The target is a DNA-binding helix-turn-helix protein from Eubacteriales.

Target sequence: MFSVELKKLRTEYGLTQAELARRLGISASAVGMYEQGRREPDSELLARLARMFHVSTDVLLGIREEPQAQQEVNTVIDRFTNILKNQQGLMFNGAPLSEADREKIVNAIRVAAAIAIPEEGENDESKD

Starting binder sequence: GKDEEKEKLIEEIKEIIRIIIGDGIDIIMTIEAFERLFRRIEKNGDDDDEDREEIQKLLDEVIELAFRIIDRFEEFFELLREFKKLQ

All structures and effects on binding described here come from computation rather than from measurement.

## Variant 1: M29Y, E32W

Both swaps fall in the binder's first helix, where M29 packs against target Y13, M52 and F53, and E32 against target Y13. Should the binder carry them, its predicted affinity will fall below that of the parent sequence, the best design so far.

Y29 only grazes target E12, while W32 lies against target V73 and V76. The binder's G22, I25 and D26 also lose their hold on target L15 and R23. The rings may be too bulky to settle around target Y13. The starting design remains the parent sequence.

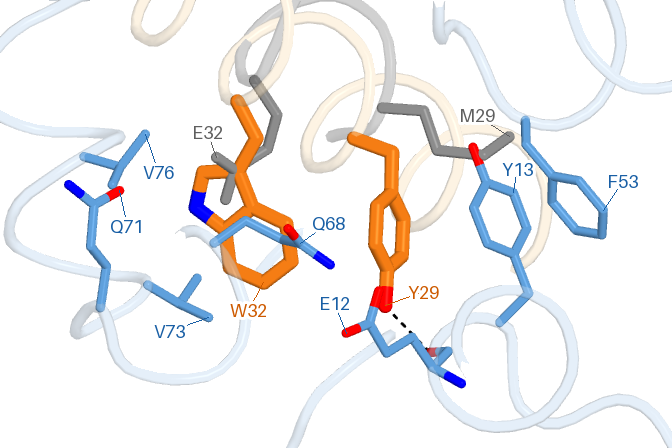
M29Y and E32W near target Y13, F53, V73 and V76, with old side chains gray, new ones orange and target residues blue. In every panel, a dashed line is a polar contact in that particular model; only those that persist from model to model count as bonds in the text.

## Variant 2: T30Y, R36Y

In the first helix, T30 hydrogen-bonds to target H54, and R36 bonds to that residue's backbone and forms a salt bridge with target E66. With T30Y and R36Y, the modelled binder appears to bind less tightly.

Neither tyrosine finds a steady partner, and the contacts with target L15 and R23 disappear again. This polar patch probably needs the reach and charge of arginine, the compact hydroxyl of threonine, or both. Neither swap is kept.

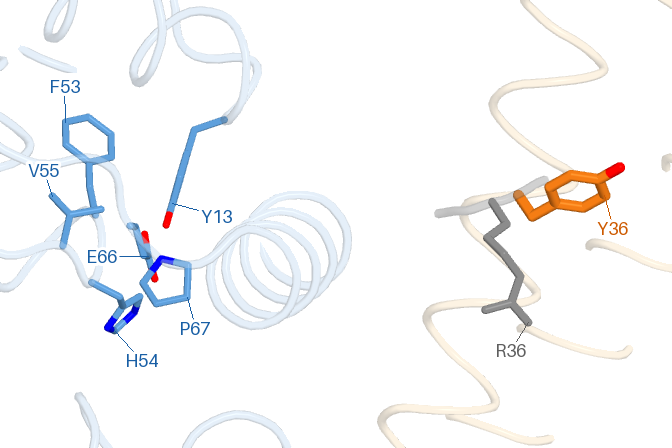
R36Y beside target H54, V55 and E66.

## Variant 3: I21R, L59M

Here I21R and L59M are examined. I21, in the first helix, touches target I115, and L59, in the second, touches target F80. Predicted binding is enhanced by the pair.

R21 still packs on target I115, adds A116, hydrogen-bonds to the backbone of G14 and forms a salt bridge with E19. Arginine suits such a border, having a greasy stem and a charged tip. The flexible M59 extends beyond target F80 to L84 and L90. Either swap could explain the gain, and both enter the parent sequence.

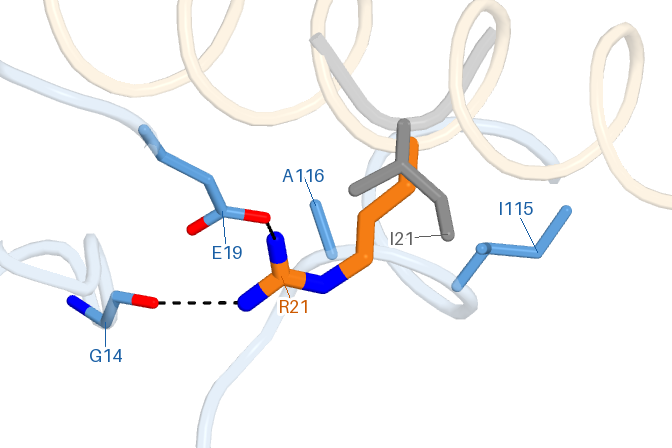
I21R among target G14, E19, I115 and A116.

## Variant 4: D26N, M29R, L58E, F73H

D26 forms a salt bridge with target R23, and M29 packs on target Y13 and F53. In the second helix, L58 grazes target H54 and F73 covers target V111 and I115. When this variant is assessed, it is predicted to bind far less strongly than the parent sequence.

R29 gains salt bridges with target E12 and E66 but leaves F53. N26 trades target R23 for Y13, H73 retains only V111, and E58 remains marginal. The binder's R21 also loses its polar bonds. The new charge pairs apparently cannot repay these losses, and the swaps are dropped.

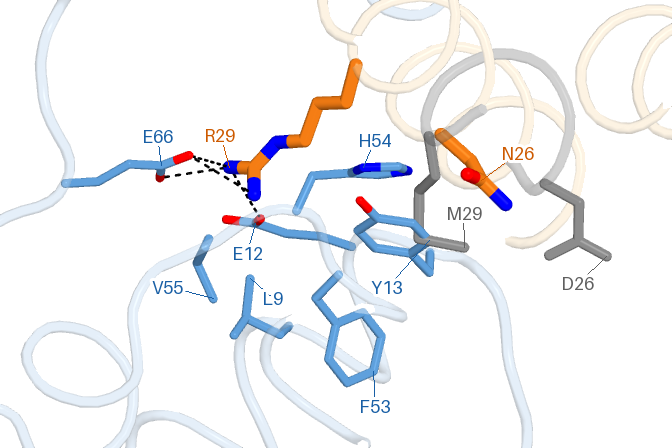
M29R and D26N near target E12, Y13, F53 and E66.

## Variant 5: E35T, E61S

E35, in the first helix, packs on target V76 and forms a salt bridge with R79. E61, in the second, only brushes target H54. Incorporating E35T and E61S is expected to reduce affinity sharply.

T35 is short and neutral, so it loses the bridge and hardly reaches target V76. S61 has no steady contact. The missing charge opposite target R79 is the likelier cause, although the swaps are not separated. The parent sequence stands.

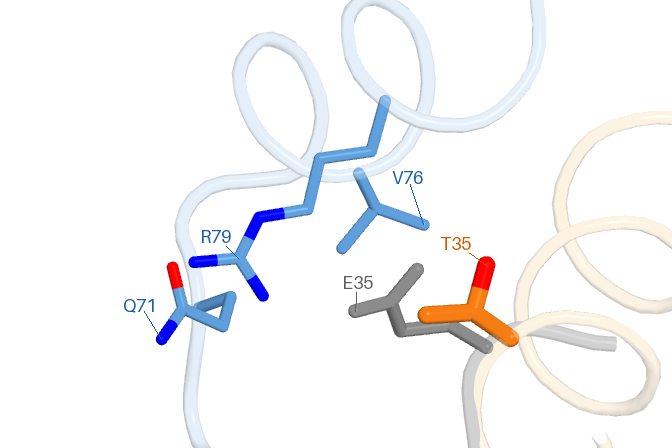
E35T facing target V76 and R79.

## Variant 6: D26Q, V62L, A66I, I69F

D26 pairs with target R23. Along the second helix, V62 touches target F80 and I109, A66 touches I105, and I69 touches A112. In the variant carrying all four swaps, predicted recognition of the target is far poorer than in the parent sequence.

I66 and F69 touch more of the target helix spanning I105 to I115, but L62 loses I109 and the binder shifts. Q26 has no steady partner, and R21 loses its bonds to target G14 and E19. Added bulk probably displaces the binder from its polar contacts. The variant is set aside.

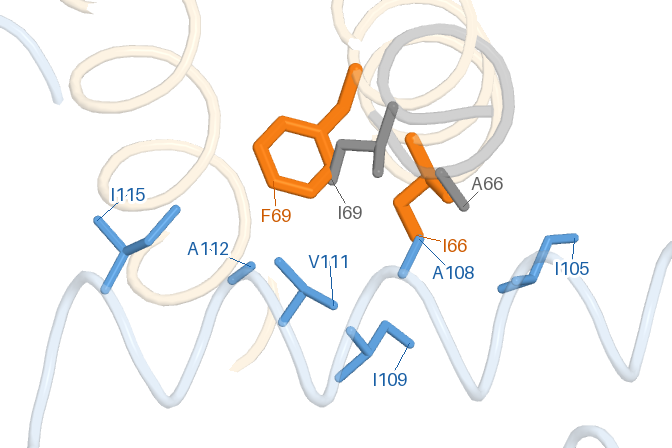
I69F and A66I against target I105, A108, I109, V111, A112 and I115.

## Variant 7: R36Y, L58V, A66L, F73Y

R36 bonds to the backbone of target H54, which L58 grazes. A66 rests on target I105, and F73 on V111 and I115. Should the binder carry these swaps, its predicted affinity will fall steeply.

No reliable bound arrangement emerges, so contacts cannot explain the result. R36Y and a larger residue at binder position 66 have each appeared in a weaker variant already, which makes them suspects. Nothing is carried forward.

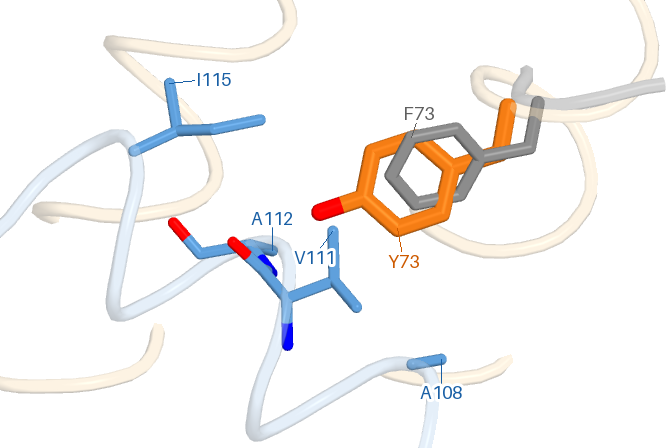
F73Y near target V111 and I115, with the variant overlaid on the earlier design's pose.

## Variant 8: I28V, E35Q, F67L, I70M

I28 packs on target Y13, V73, A113 and I117, and E35 pairs with target R79. In the second helix, F67 contacts target F92, L97 and I105, and I70 contacts K104 and A108. With these swaps, the modelled binder appears to bind less tightly.

The smaller V28 and L67 lose target I117 and L97, respectively. Q35 keeps target V76 but cannot form the salt bridge, while M70 preserves its contacts. Conservative swaps thus seem to add up to a real cost, and the parent sequence is retained.

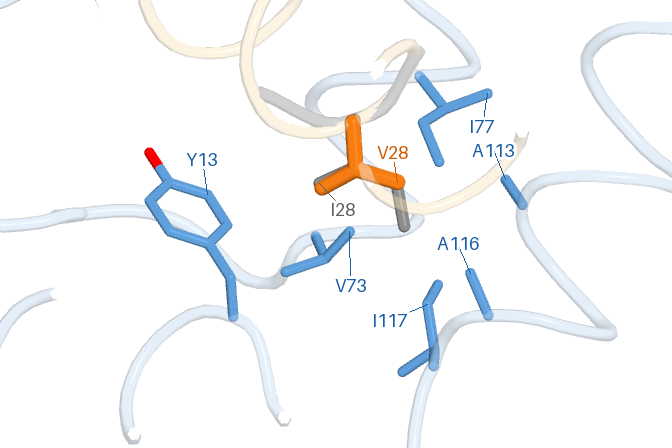
I28V among target Y13, V73, A113 and I117.

## Variant 9: R21V, A33G, E61A, V62A

Here four swaps to smaller residues are examined. R21 links target G14, E19, I115 and A116, A33 packs on target H54, E61 brushes it, and V62 touches target F80 and I109. Predicted binding is greatly diminished.

V21 makes no polar bonds and scarcely reaches target I115 and A116. G33 hardly meets target H54, A61 has no steady contact, and A62 loses I109. Lost reach is a plausible cause, and glycine may also loosen the helix. The swaps are discarded.

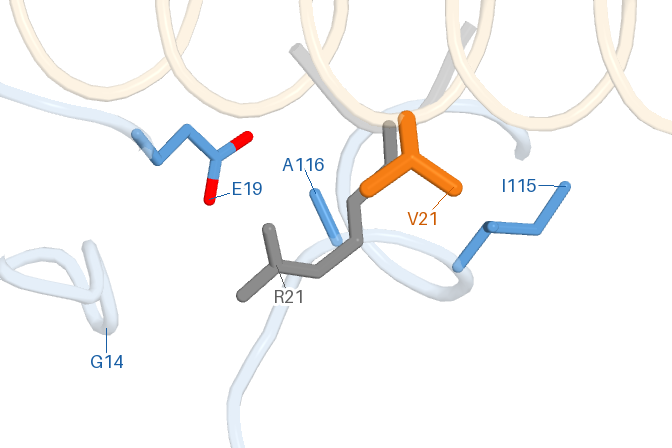
R21V near target G14, E19, I115 and A116.

## Variant 10: E32L, F73V

E32 hydrogen-bonds to and packs on target Y13, while the binder's F73 covers target V111 and I115. On assessment, the E32L and F73V variant is predicted to bind far less strongly than the parent sequence.

L32 packs on target Y13 and V76 but cannot hydrogen-bond through its side chain, and V73 of the binder has no steady contact. Nearby, I25 loses target L15 and I28 loses Y13. Both the polar bond and the long reach of the ring probably matter. The parent sequence is unchanged.

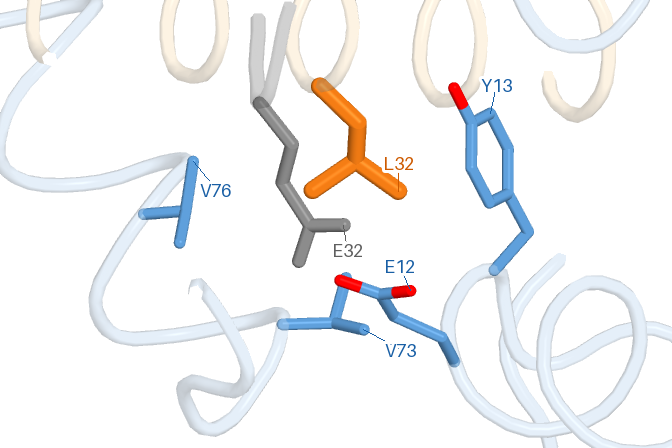
E32L beside target Y13, V73 and V76.

## Variant 11: G24E, I63W

G24, in the first helix, lies just within reach of target A112 and A116. I63, in the second, nestles among target L84, F92 and L97. Incorporating G24E and I63W is expected to reduce affinity greatly.

The complex cannot be modelled with confidence, so any reason is tentative. Glutamate would bring charge to a close, nonpolar surface, and tryptophan may overfill the space isoleucine occupies. Neither is kept.

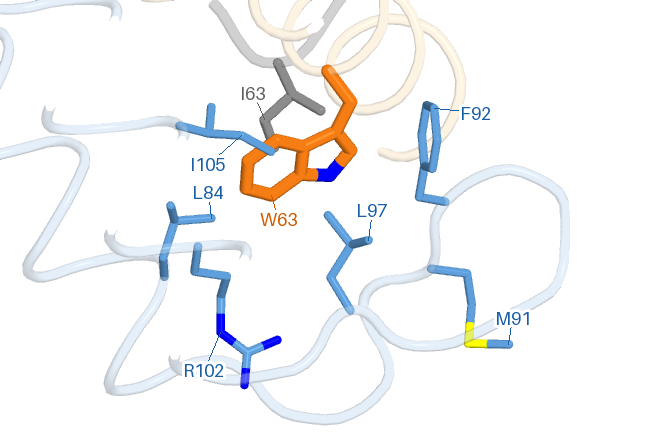
I63W near target L84, F92, L97 and I105.

## Variant 12: G22E, E32P, A33I, E35R

All four swaps lie in the first helix. The backbone of G22 bonds to target R23, E32 bonds to Y13, A33 packs on H54, and E35 pairs with R79. In this variant, predicted recognition is far poorer than in the parent sequence.

E22 pairs with target R22 but sits near the like-charged E19. P32 leaves target Y13 for A69, R35 turns to E72, and I33 stays on H54. The binder's I31 loses target F80. Proline probably distorts the helix, and the charge reversal may redirect it. The variant is dropped.

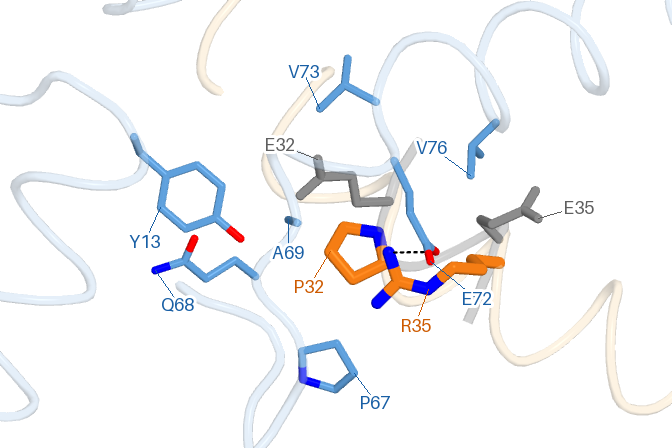
E35R and E32P near target Y13, A69, E72 and V76.

## Variant 13: G24S, E35D, K43A, I69L

G24 grazes target A112 and A116, E35 contacts V76 and R79, K43 has no steady partner, and I69 packs on target A112. Should the binder carry these swaps, its predicted affinity will rise.

S24 packs on target A112 and I115, and L69 spans A108 and A112. D35 preserves the bridge to target R79, while A43 stays clear. The binder's I27 and I28 now also meet target A112, though I27 gives up I109. A snugger fit against this alanine-rich helix may explain the gain, but no swap is isolated. All four join the parent sequence.

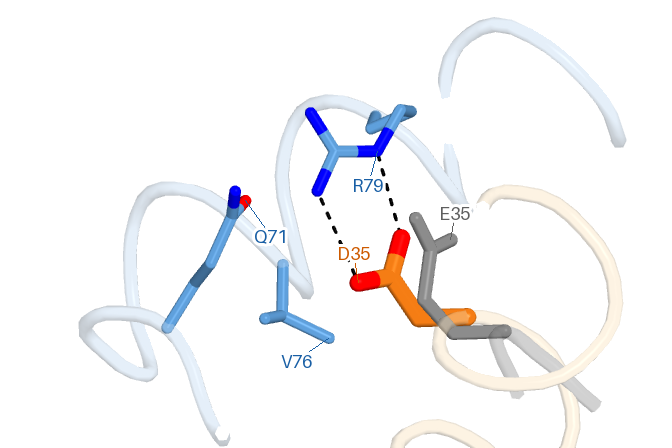
E35D facing target V76 and R79.

## Variant 14: D26V, I31M

In the first helix, D26 pairs with target R23 and I31 packs on target F80 and I109. With D26V and I31M, the modelled binder appears to bind much less tightly.

M31 adds target V76 and I77, but V26 has no steady contact and R21 loses its bond to target G14. As with asparagine and glutamine at position 26, a lost salt bridge accompanies a large decline, suggesting that the charge matters. The parent sequence stands.

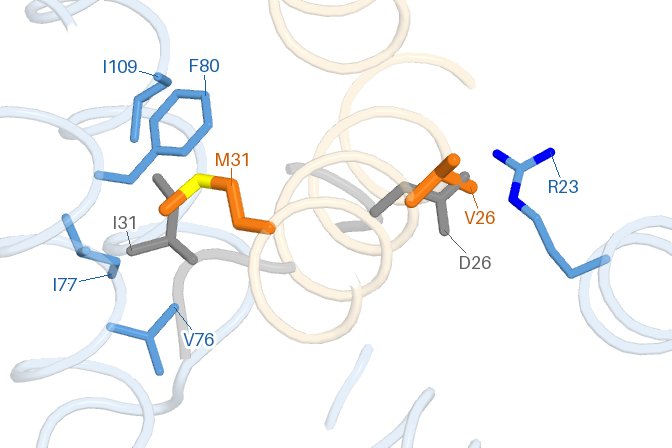
I31M and D26V with target R23, V76, I77, F80 and I109.

## Variant 15: L69K, I70E

Here L69K and I70E are examined in the second helix, where L69 packs on target A108 and A112, and I70 on K104 and A108. Predicted binding is diminished by them.

K69 keeps its packing and bonds to the backbone of target A108. E70 loses target K104 despite their opposite charges, and M59 loses L84 and L90. This surface seems to prefer nonpolar partners, and the swaps are not kept.

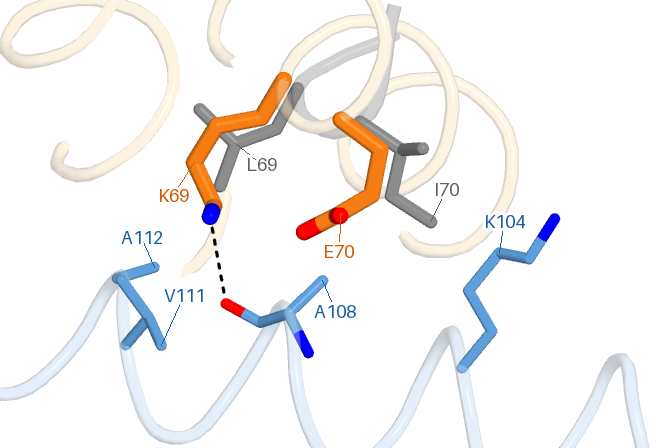
L69K and I70E against target K104, A108 and A112.

## Variant 16: R21L, S24T, I25S, E32Q

R21 bonds to target G14 and E19, S24 packs on A112 and I115, I25 on L15 and A116, and E32 hydrogen-bonds to Y13 and Q70. When assessed, this variant is predicted to bind less strongly than the parent sequence.

T24 keeps its contacts, but L21 only brushes target I115, and S25 only brushes L15 and E19. Q32 packs on target Y13 without the hydrogen bonds. Lost polar bonds and thinner packing probably both contribute. The variant is set aside.

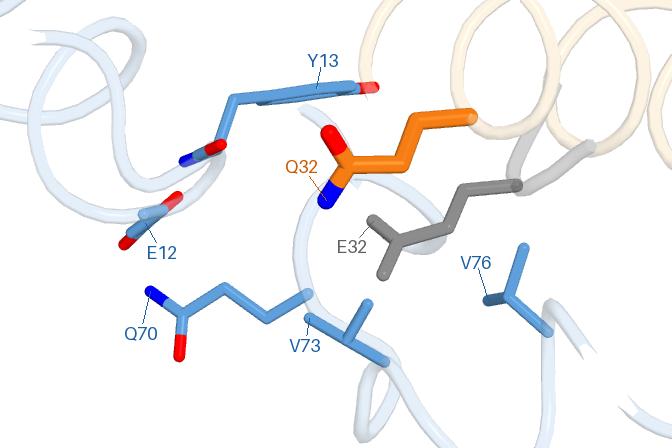
E32Q near target E12, Y13 and Q70.

## Variant 17: R21H, R39D, Q56H, L58F

R21 bonds to target G14 and E19, and R39 hydrogen-bonds to target Q68 and the backbone of A69, close to the like-charged R79. Q56 grazes target Q87 and L90, and L58 grazes H54. Incorporating these swaps is expected to reduce affinity sharply.

D39 gains a salt bridge with target R79 but abandons the loop around Q68. H21 retains only target I115, while H56 and F58 remain peripheral. Relieving a charge repulsion apparently does not make up for what the arginines supply. The parent sequence is retained.

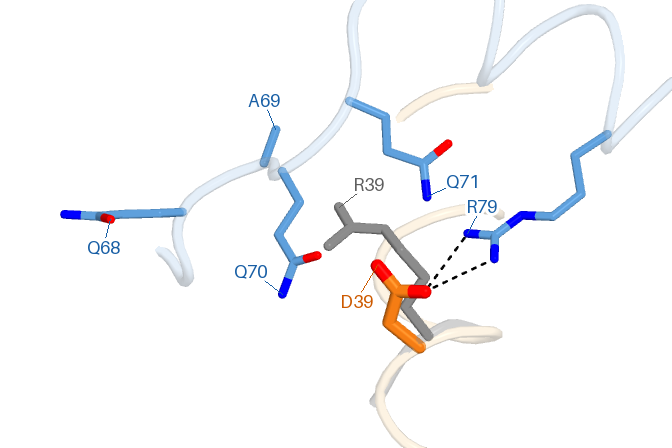
R39D near target Q68, A69, Q71 and R79.

## Variant 18: R36A, R39L

R36 engages target H54, E66 and Q68, and R39 engages Q68, A69, Q71 and R79. In the R36A and R39L variant, predicted recognition is far poorer than in the parent sequence.

A36 has no steady contact, and L39 only packs on target R79. The binder's T30 and E32 also lose their hydrogen bonds to target H54 and Q70. The arginines probably hold these target loops in a shared polar network. Neither swap is kept.

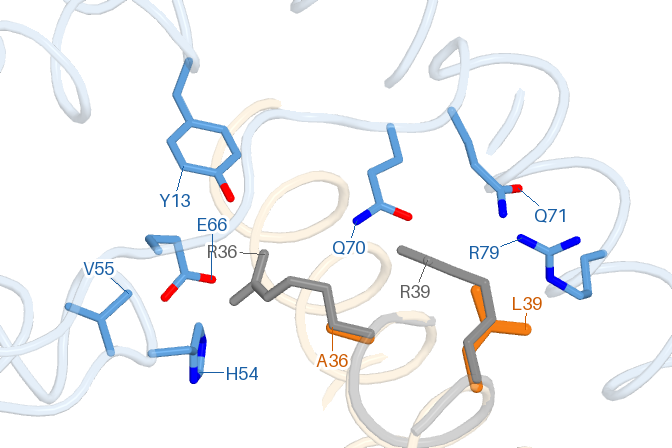
R39L and R36A near target H54, E66, Q71 and R79.

## What the predictions favor

The best design is variant 13, which carries I21R, G24S, E35D, K43A, L59M and I69L. It is predicted to bind far better than the starting design, with a confidently modelled interface.

Final binder sequence: GKDEEKEKLIEEIKEIIRIIRGDSIDIIMTIEAFDRLFRRIEANGDDDDEDREEIQKLMDEVIELAFRLIDRFEEFFELLREFKKLQ

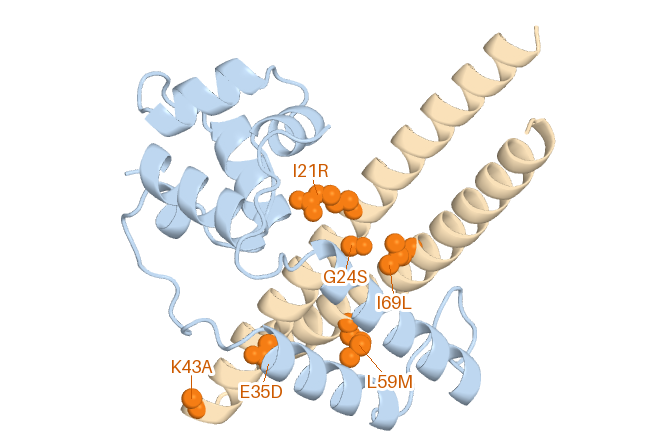
The whole final complex, with the target pale blue, the binder pale orange and side chains that differ from the start as orange spheres.

The predictions favor a closely fitted hydrophobic core. Binder I31, F34, M59 and V62 gather on target F80, while I63 and F67 cover target F92, L97 and I105. Against the target helix bearing A108 and A112, they favor small residues at binder positions 24 and 66, aliphatic ones at 27, 28, 69 and 70, and phenylalanine at 73. Binder I25 and M29 add nonpolar cover for target L15, Y13 and F53.

Around this core, they favor specific polar partners: arginine at binder position 21 for target G14 and E19, acids at 26 and 35 for target R23 and R79, glutamate at 32 for target Y13 and Q70, and arginines at 36 and 39 for the target loops around H54 and Q68.

Since swaps come in groups, these preferences are inferences. The predictions argue against overfilling or hollowing out the core, charging its nonpolar surfaces, placing proline or glycine in the middle of the first helix, and giving up established polar bonds merely to gain contacts elsewhere.